Biochemist: What are the two sequences?

The target, a VRR-NUC domain containing protein from an uncultured Caudovirales phage: MTENEFQSAVIELARYGGWRVYHARPAQIRPGVWATPFTGDAGFPDLILAHPHRGLLAVELKVGRNTTTTDQVAWLEVLDAQLVEAAVWRPEDLDYIARRLHKDLHV

The starting 93-residue minibinder: SDDDEDEAERLVAAQFLLMLLLAYSVLGAANPEIDEEELAEAMDNVVDRFMALHGKVDADDVRRRFDEERDELSPKQIRFIERSIAYLRRKQQ

Structure prediction before any mutation:
């Protein structure tokens, strides 16, 4: 599963569960040239998920052997201390992710 | 100069900060159990950390992006986000 396929799956699960999805994307400043808001400070989480009753998540998505960078850890730690549940998710977690994001059918 | 790159970084930074403010405002919209003072403090701390990491963010850029979204927000969400934009502006004076 590619990173883009994994991200799309997570976004679909979140939207089905009633979550607002905010995701960082690089800005294209010229054809073929991309910039981020983080000059040398990469590490902002891939997704922010917000539900009025189920909370806030800041999520880094990783596939294969990719690992969380020092900058990503710093951001997740900052956000986790500020009413946000910080997480690193991988395709192996999809069953958990589906349950975490799923509508509660036992209301 | 590299004015185009600086503008792009500034505008993307404003977009990301607004994204965080929008997400936090969702908690304030309809959750009666949320401590509003705790939420406001968390939003202030996030603004401070964002500025420390990305000092090119501009409150006017955040305001412009917010104005594009405001019709989709509840009055309570608007109040929280406006408070945070005012906080950012004060920190930049």
């Amino acid at each position: 599963m590619t990173e883009n396929e994994f991200q799309s799956a997570v976004i679909e699960l979140a939207r089905y569960g009633g979550w607002r999805v905010y995701h960082a994307r690089p800005a294209q400043i010229r054809p073929g040239v991309w910039a981020t808001p983080f000059t040398g400070d990469a590490g902002f989480p891939d997704l922010i998920l917000a539900h009025p009753h189920r909370g806030l998540l800041a999520v880094e998505l990783k596939v294969g052997r990719n690992t969380t960078t020092t900058d990503q850890v710093a951001w997740l730690e900052v956000l986790d201390a500020q009413l946000v549940e910080a997480a690193v998710w991988r395709p192996e977690d999809l069953d958990y992710i589906a349950r975490r994001l799923h509508k509660d059918l036992h209301v | 100069s590299d004015d185009d790159e600086d503008e792009a970084e500034r505008l993307v930074a404003a977009q990301f900060l607004l994204m965080l403010l929008l997400a936090y405002s969702v908690l304030g919209a309809a959750n009666p159990e949320i401590d509003e003072e705790e939420l406001a403090e968390a939003m202030d701390n996030v603004v401070d950390r964002f500025m420390a990491l990305h000092g090119k963010v501009d409150a006017d850029d955040v305001r412009r992006r917010f104005d594009e979204e405001r019709d989709e927000l509840s009055p309570k969400q608007i109040r929280f986000i406006e408070r945070s934009i005012a906080y950012l502006r004060r920190k930049q004076q």

And where do they meet?

Structural biologist: The binder's first two helices cover a largely hydrophobic patch of the target, including strand residues Y22, I48 and L56, helical W75, and loop residues F44 and Q82 to V84. Every structure here is computed, and every verdict on binding comes from a predicted rating of the interface rather than a measurement.

Biochemist: How does the binder mutant F16E/L53K fare?

Structural biologist: It ranks far worse than the start, with no reliable placement. Binder F16, in helix 1, lay against target A24, P37, F38 and F44, and L53, in helix 2, against target W75. Putting charges on those greasy surfaces is probably costly.

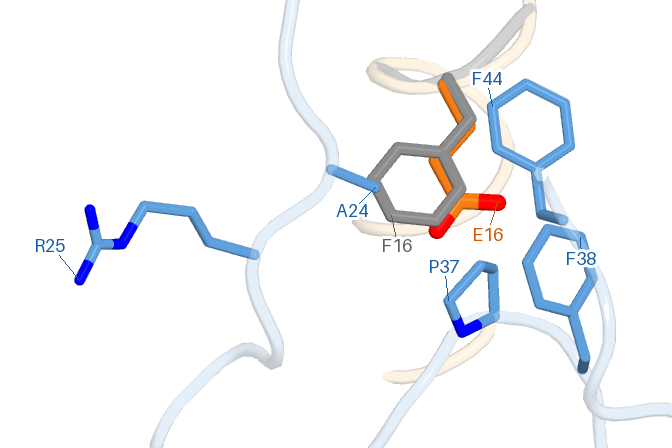
Binder F16E overlaid on the earlier pose near target P37, F38 and F44, with the old side chain gray, the new orange and target residues blue. Each close-up shows one of several predicted models, with close polar atoms joined by dashes; some don't hold up in repeat predictions, and the text doesn't count them.

Biochemist: What about L20M/Y24S?

Structural biologist: Predicted binding is much weaker, and the pose is uncertain. In helix 1, L20 touched target F44 and I48, while Y24 covered target L56, Q82 and V84 and hydrogen-bonded to Q82's backbone. Serine is probably too short for either job, though methionine may contribute.

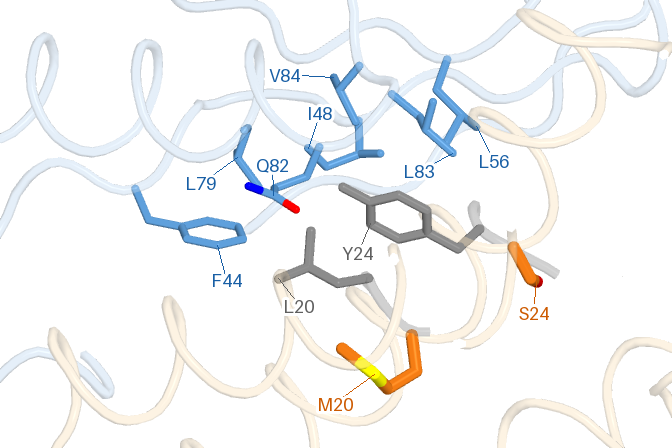
Binder L20M/Y24S overlaid near target F44, I48, L56 and Q82.

Biochemist: And M19F/E41Q?

Structural biologist: Far less likely to bind, by the model, which cannot settle on a pose. Binder M19, in helix 1, fitted against target Y22, H23 and F44, where a rigid ring may not substitute for flexible methionine. Binder E41 only grazed target Q82.

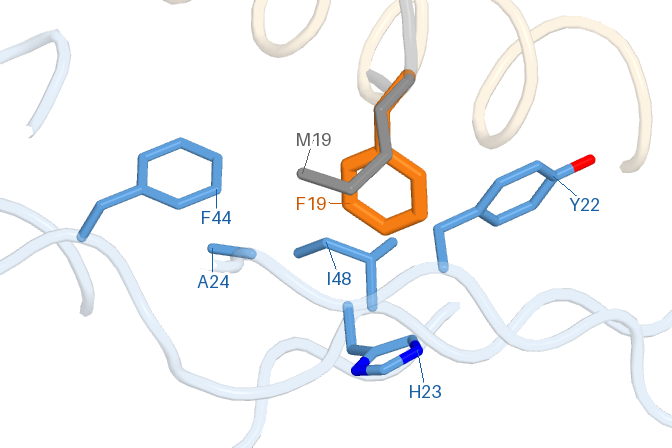
Binder M19F overlaid near target Y22, H23 and F44.

Biochemist: What does A13M/E41I do?

Structural biologist: It ranks far worse, without a dependable pose. Binder A13 only brushed target P37, as E41 did target Q82. Methionine might crowd that loop, but such faint contacts explain little.

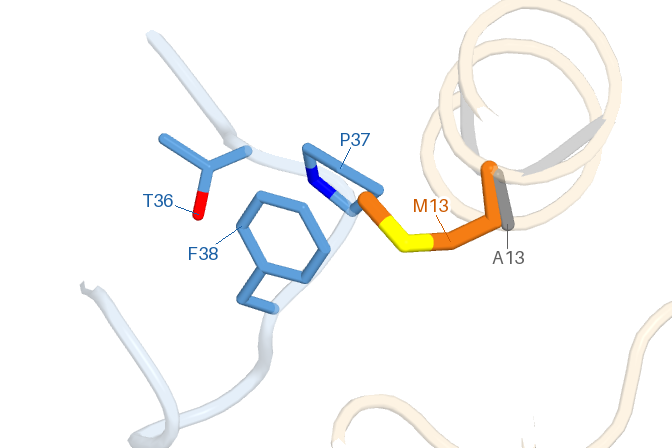
Binder A13M overlaid near target T36, P37 and F38.

Biochemist: How about Q15E/F16Q?

Structural biologist: Predicted binding is greatly improved, making this the running best. Binder position 15 has no lasting contact either way. Q16 keeps only target F44, which binder F50 now reaches too, while binder V12 loses target P37 and binder H54 loses target F38. Perhaps removing the ring lets the helices settle differently, but the contacts don't explain the gain, and neither mutation is isolated.

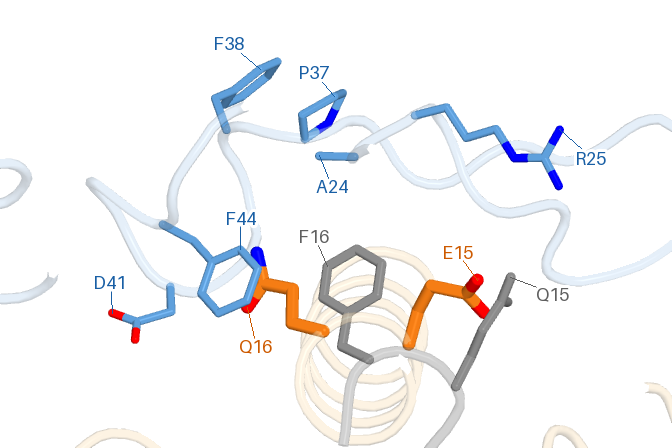
Binder Q15E/F16Q with target P37, F38, D41 and F44.

Biochemist: On that background, Q16N/A23R?

Structural biologist: It is predicted to bind far worse, and its position is unresolved. Binder A23, in helix 1, sat against target Y22, probably with little room for arginine. The shorter N16 may also fall short of target F44.

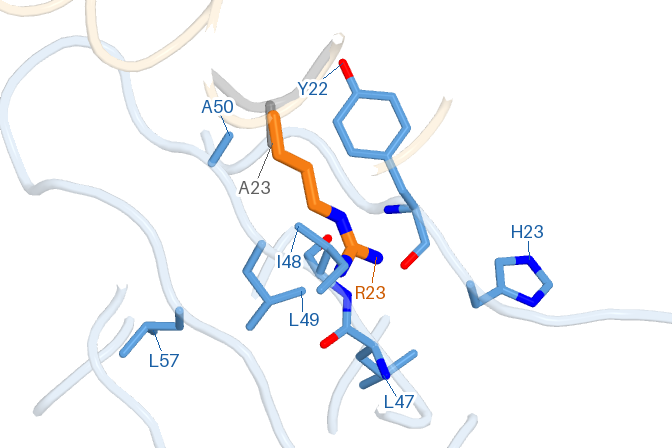
Binder A23R overlaid near target Y22, I48 and A50.

Biochemist: And Y24N/H54F?

Structural biologist: It ranks far below the running best, with no trustworthy pose. Asparagine probably cannot replace binder Y24's ring against target L56 and V84. Binder loop residue H54 was hydrogen-bonding to target D41's backbone, which a phenylalanine side chain cannot do.

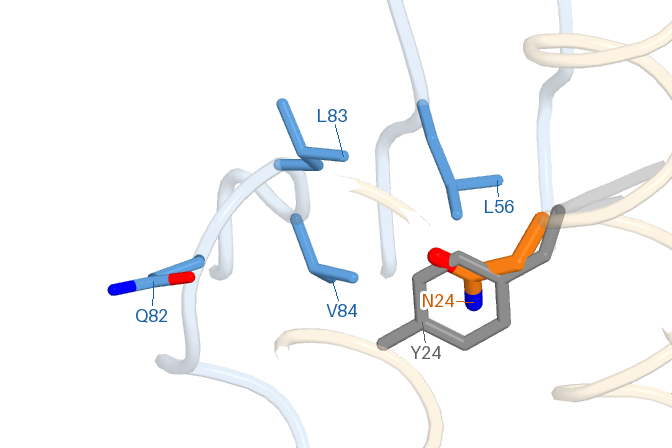
Binder Y24N with target L56, Q82 and V84.

Biochemist: What happens with D4E/V26S?

Structural biologist: Predicted binding is sharply reduced, and the docking is uncertain. Binder D4 formed a salt bridge with target R30, and glutamate keeps the charge. I suspect V26 more: it nestled against target A50 and P52, which suit a nonpolar side chain better than serine.

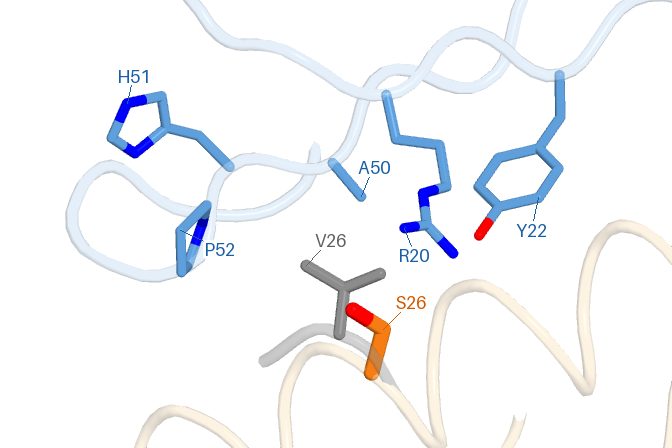
Binder V26S with target A50, H51 and P52.

Biochemist: How does L39I/N45K compare?

Structural biologist: It ranks worse. In binder helix 2, position 39 skims target L83 either way. K45 still touches target Q82 but lacks N45's hydrogen bond, and binder V46 loses Q82 too. That looser hold may outweigh binder V12 regaining target P37.

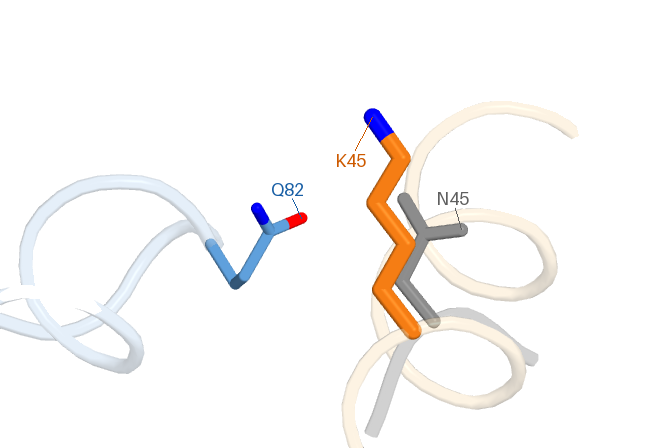
Binder N45K with target Q82.

Biochemist: And M19N/H54R?

Structural biologist: The model finds it much less likely to bind and cannot place it reliably. Short, polar asparagine probably cannot fill binder M19's space among target Y22, H23, A24 and F44. Replacing binder H54 also puts its bond to target D41 at risk.

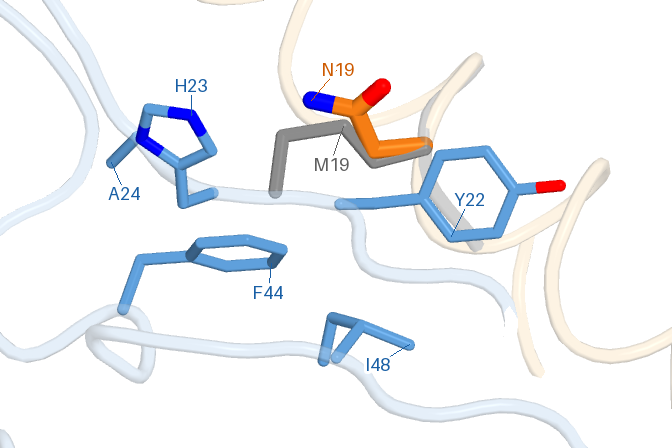
Binder M19N overlaid near target Y22, A24 and F44.

Biochemist: What about E9R/E38A?

Structural biologist: Predicted binding is far weaker, with no clear pose. Binder E9 rested on target T39, and binder E38 on target L83. Alanine's shorter reach or the two lost negative charges could matter; the contacts don't say which.

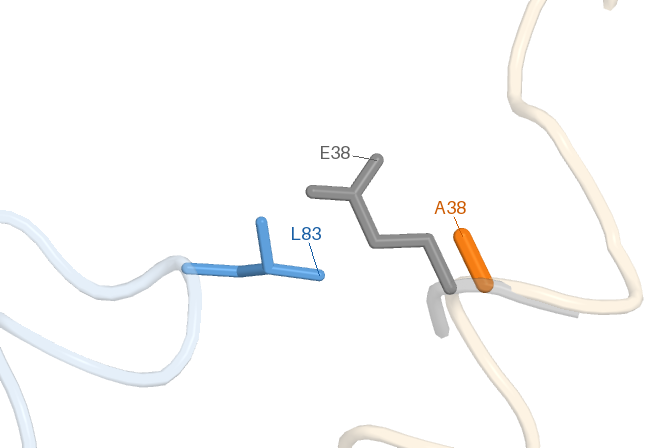
Binder E38A overlaid near target L83.

Biochemist: And E9D/M19Q?

Structural biologist: It ranks far worse and lacks a convincing pose. Binder D9 keeps its charge but has less reach toward target T39. Glutamine is about methionine's length, yet puts a polar amide by target Y22 and F44, so binder position 19 may need both flexibility and hydrophobicity.

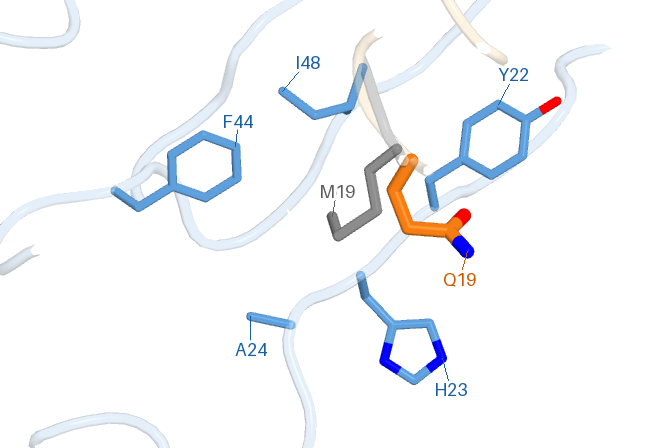
Binder M19Q overlaid near target Y22, H23 and F44.

Biochemist: What does L27Y/F50L give?

Structural biologist: It is predicted to bind better and becomes the running best. In binder helix 1, Y27 keeps leucine's contact with target L56 and adds G55. In helix 2, L50 keeps target W75 but releases F44. Binder L20 now reaches target W75, and binder V26 target R20. A broad ring may lie well over glycine, while the smaller leucine may make room for L20; either could account for the gain.

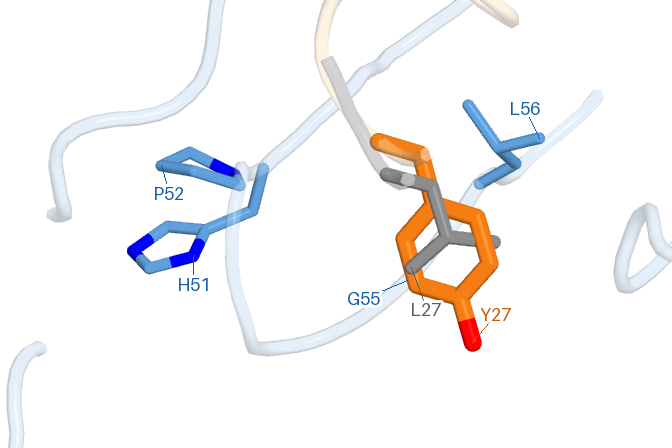
Binder L27Y with target P52, G55 and L56.

Biochemist: From there, Q16E/A42S?

Structural biologist: Predicted binding is reduced, although binder S42 keeps target Q82 and L83 and adds a hydrogen bond to Q82. Binder E16 still meets target F44, but its charge may be unwelcome beside that ring and the acidic target D41.

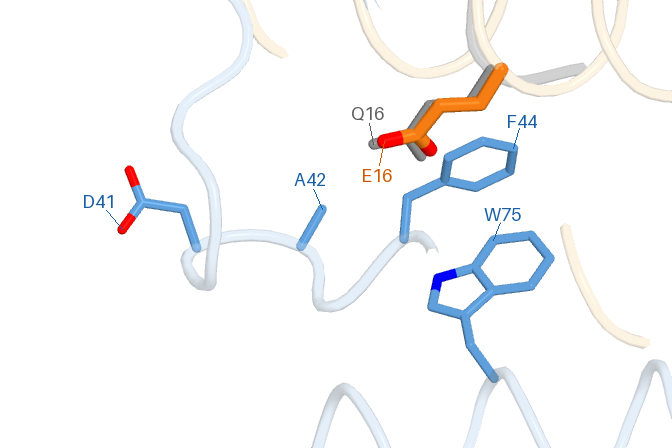
Binder Q16E with target D41, F44 and W75.

Biochemist: And Q16E/R65F?

Structural biologist: That ranks far worse, with the pose in doubt. Binder R65, in helix 3, had no regular target contact, so any effect is probably indirect, perhaps through the fold. Glutamate again replaces binder Q16 beside target F44, and may again be a liability.

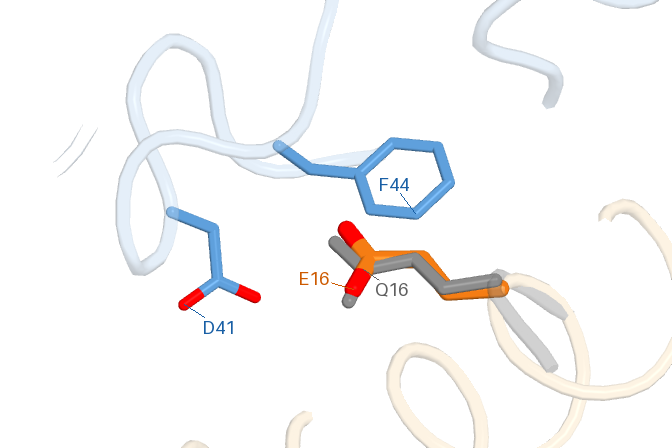
Binder Q16E overlaid near target D41 and F44.

Biochemist: How about V26A/H54N?

Structural biologist: Predicted binding is much weaker. Binder V26 contacted target R20, A50, H51 and P52, whereas alanine merely grazes R20 and Y22. Binder H54 scarcely reached target A42, and N54 holds no stable contact. Binder A23 gains target I48, but that apparently cannot offset the lost valine packing, the likelier cause.

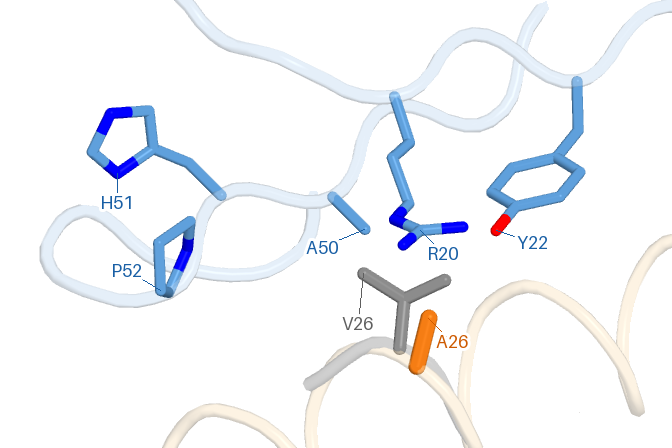
Binder V26A with target R20, Y22, A50 and P52.

Biochemist: So which design is best overall?

Structural biologist: The one carrying Q15E/F16Q/L27Y/F50L, which ranks far better than the start and has a confidently predicted interface: SDDDEDEAERLVAAEQLLMLLLAYSVYGAANPEIDEEELAEAMDNVVDRLMALHGKVDADDVRRRFDEERDELSPKQIRFIERSIAYLRRKQQ

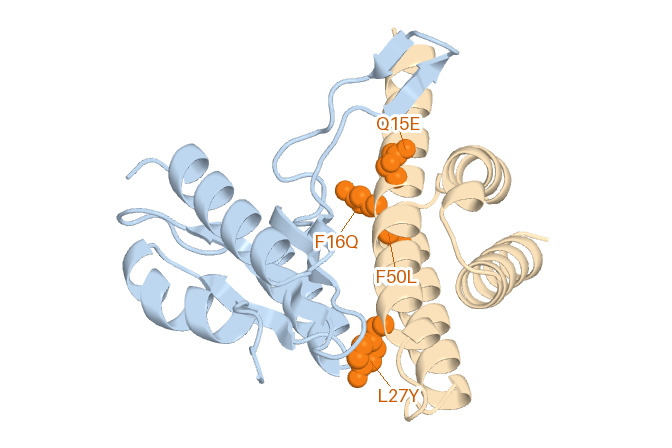
The final complex, target pale blue and binder pale orange, with side chains that differ from the start as orange spheres.

Biochemist: What does this target want from a binder?

Structural biologist: The predictions favor a hydrophobic face on binder helix 1: flexible M19 and small A23 against target Y22, L20 against target F44, I48 and W75, and V26 against target A50 and P52. Tyrosines at binder 24 and 27 cover target L56, with Y24 also bonding to target Q82's backbone. Binder 16 does best as neutral glutamine beside target F44. On helix 2, they favor N45 hydrogen-bonding to target Q82, and leucines at 50 and 53 against target W75.

They disfavor charge at binder 16 or 53, polar or aromatic replacements at 19, bulk at 23, and shrinking 24 or 26. Every mutant pairs two mutations, so each single-position preference remains an inference.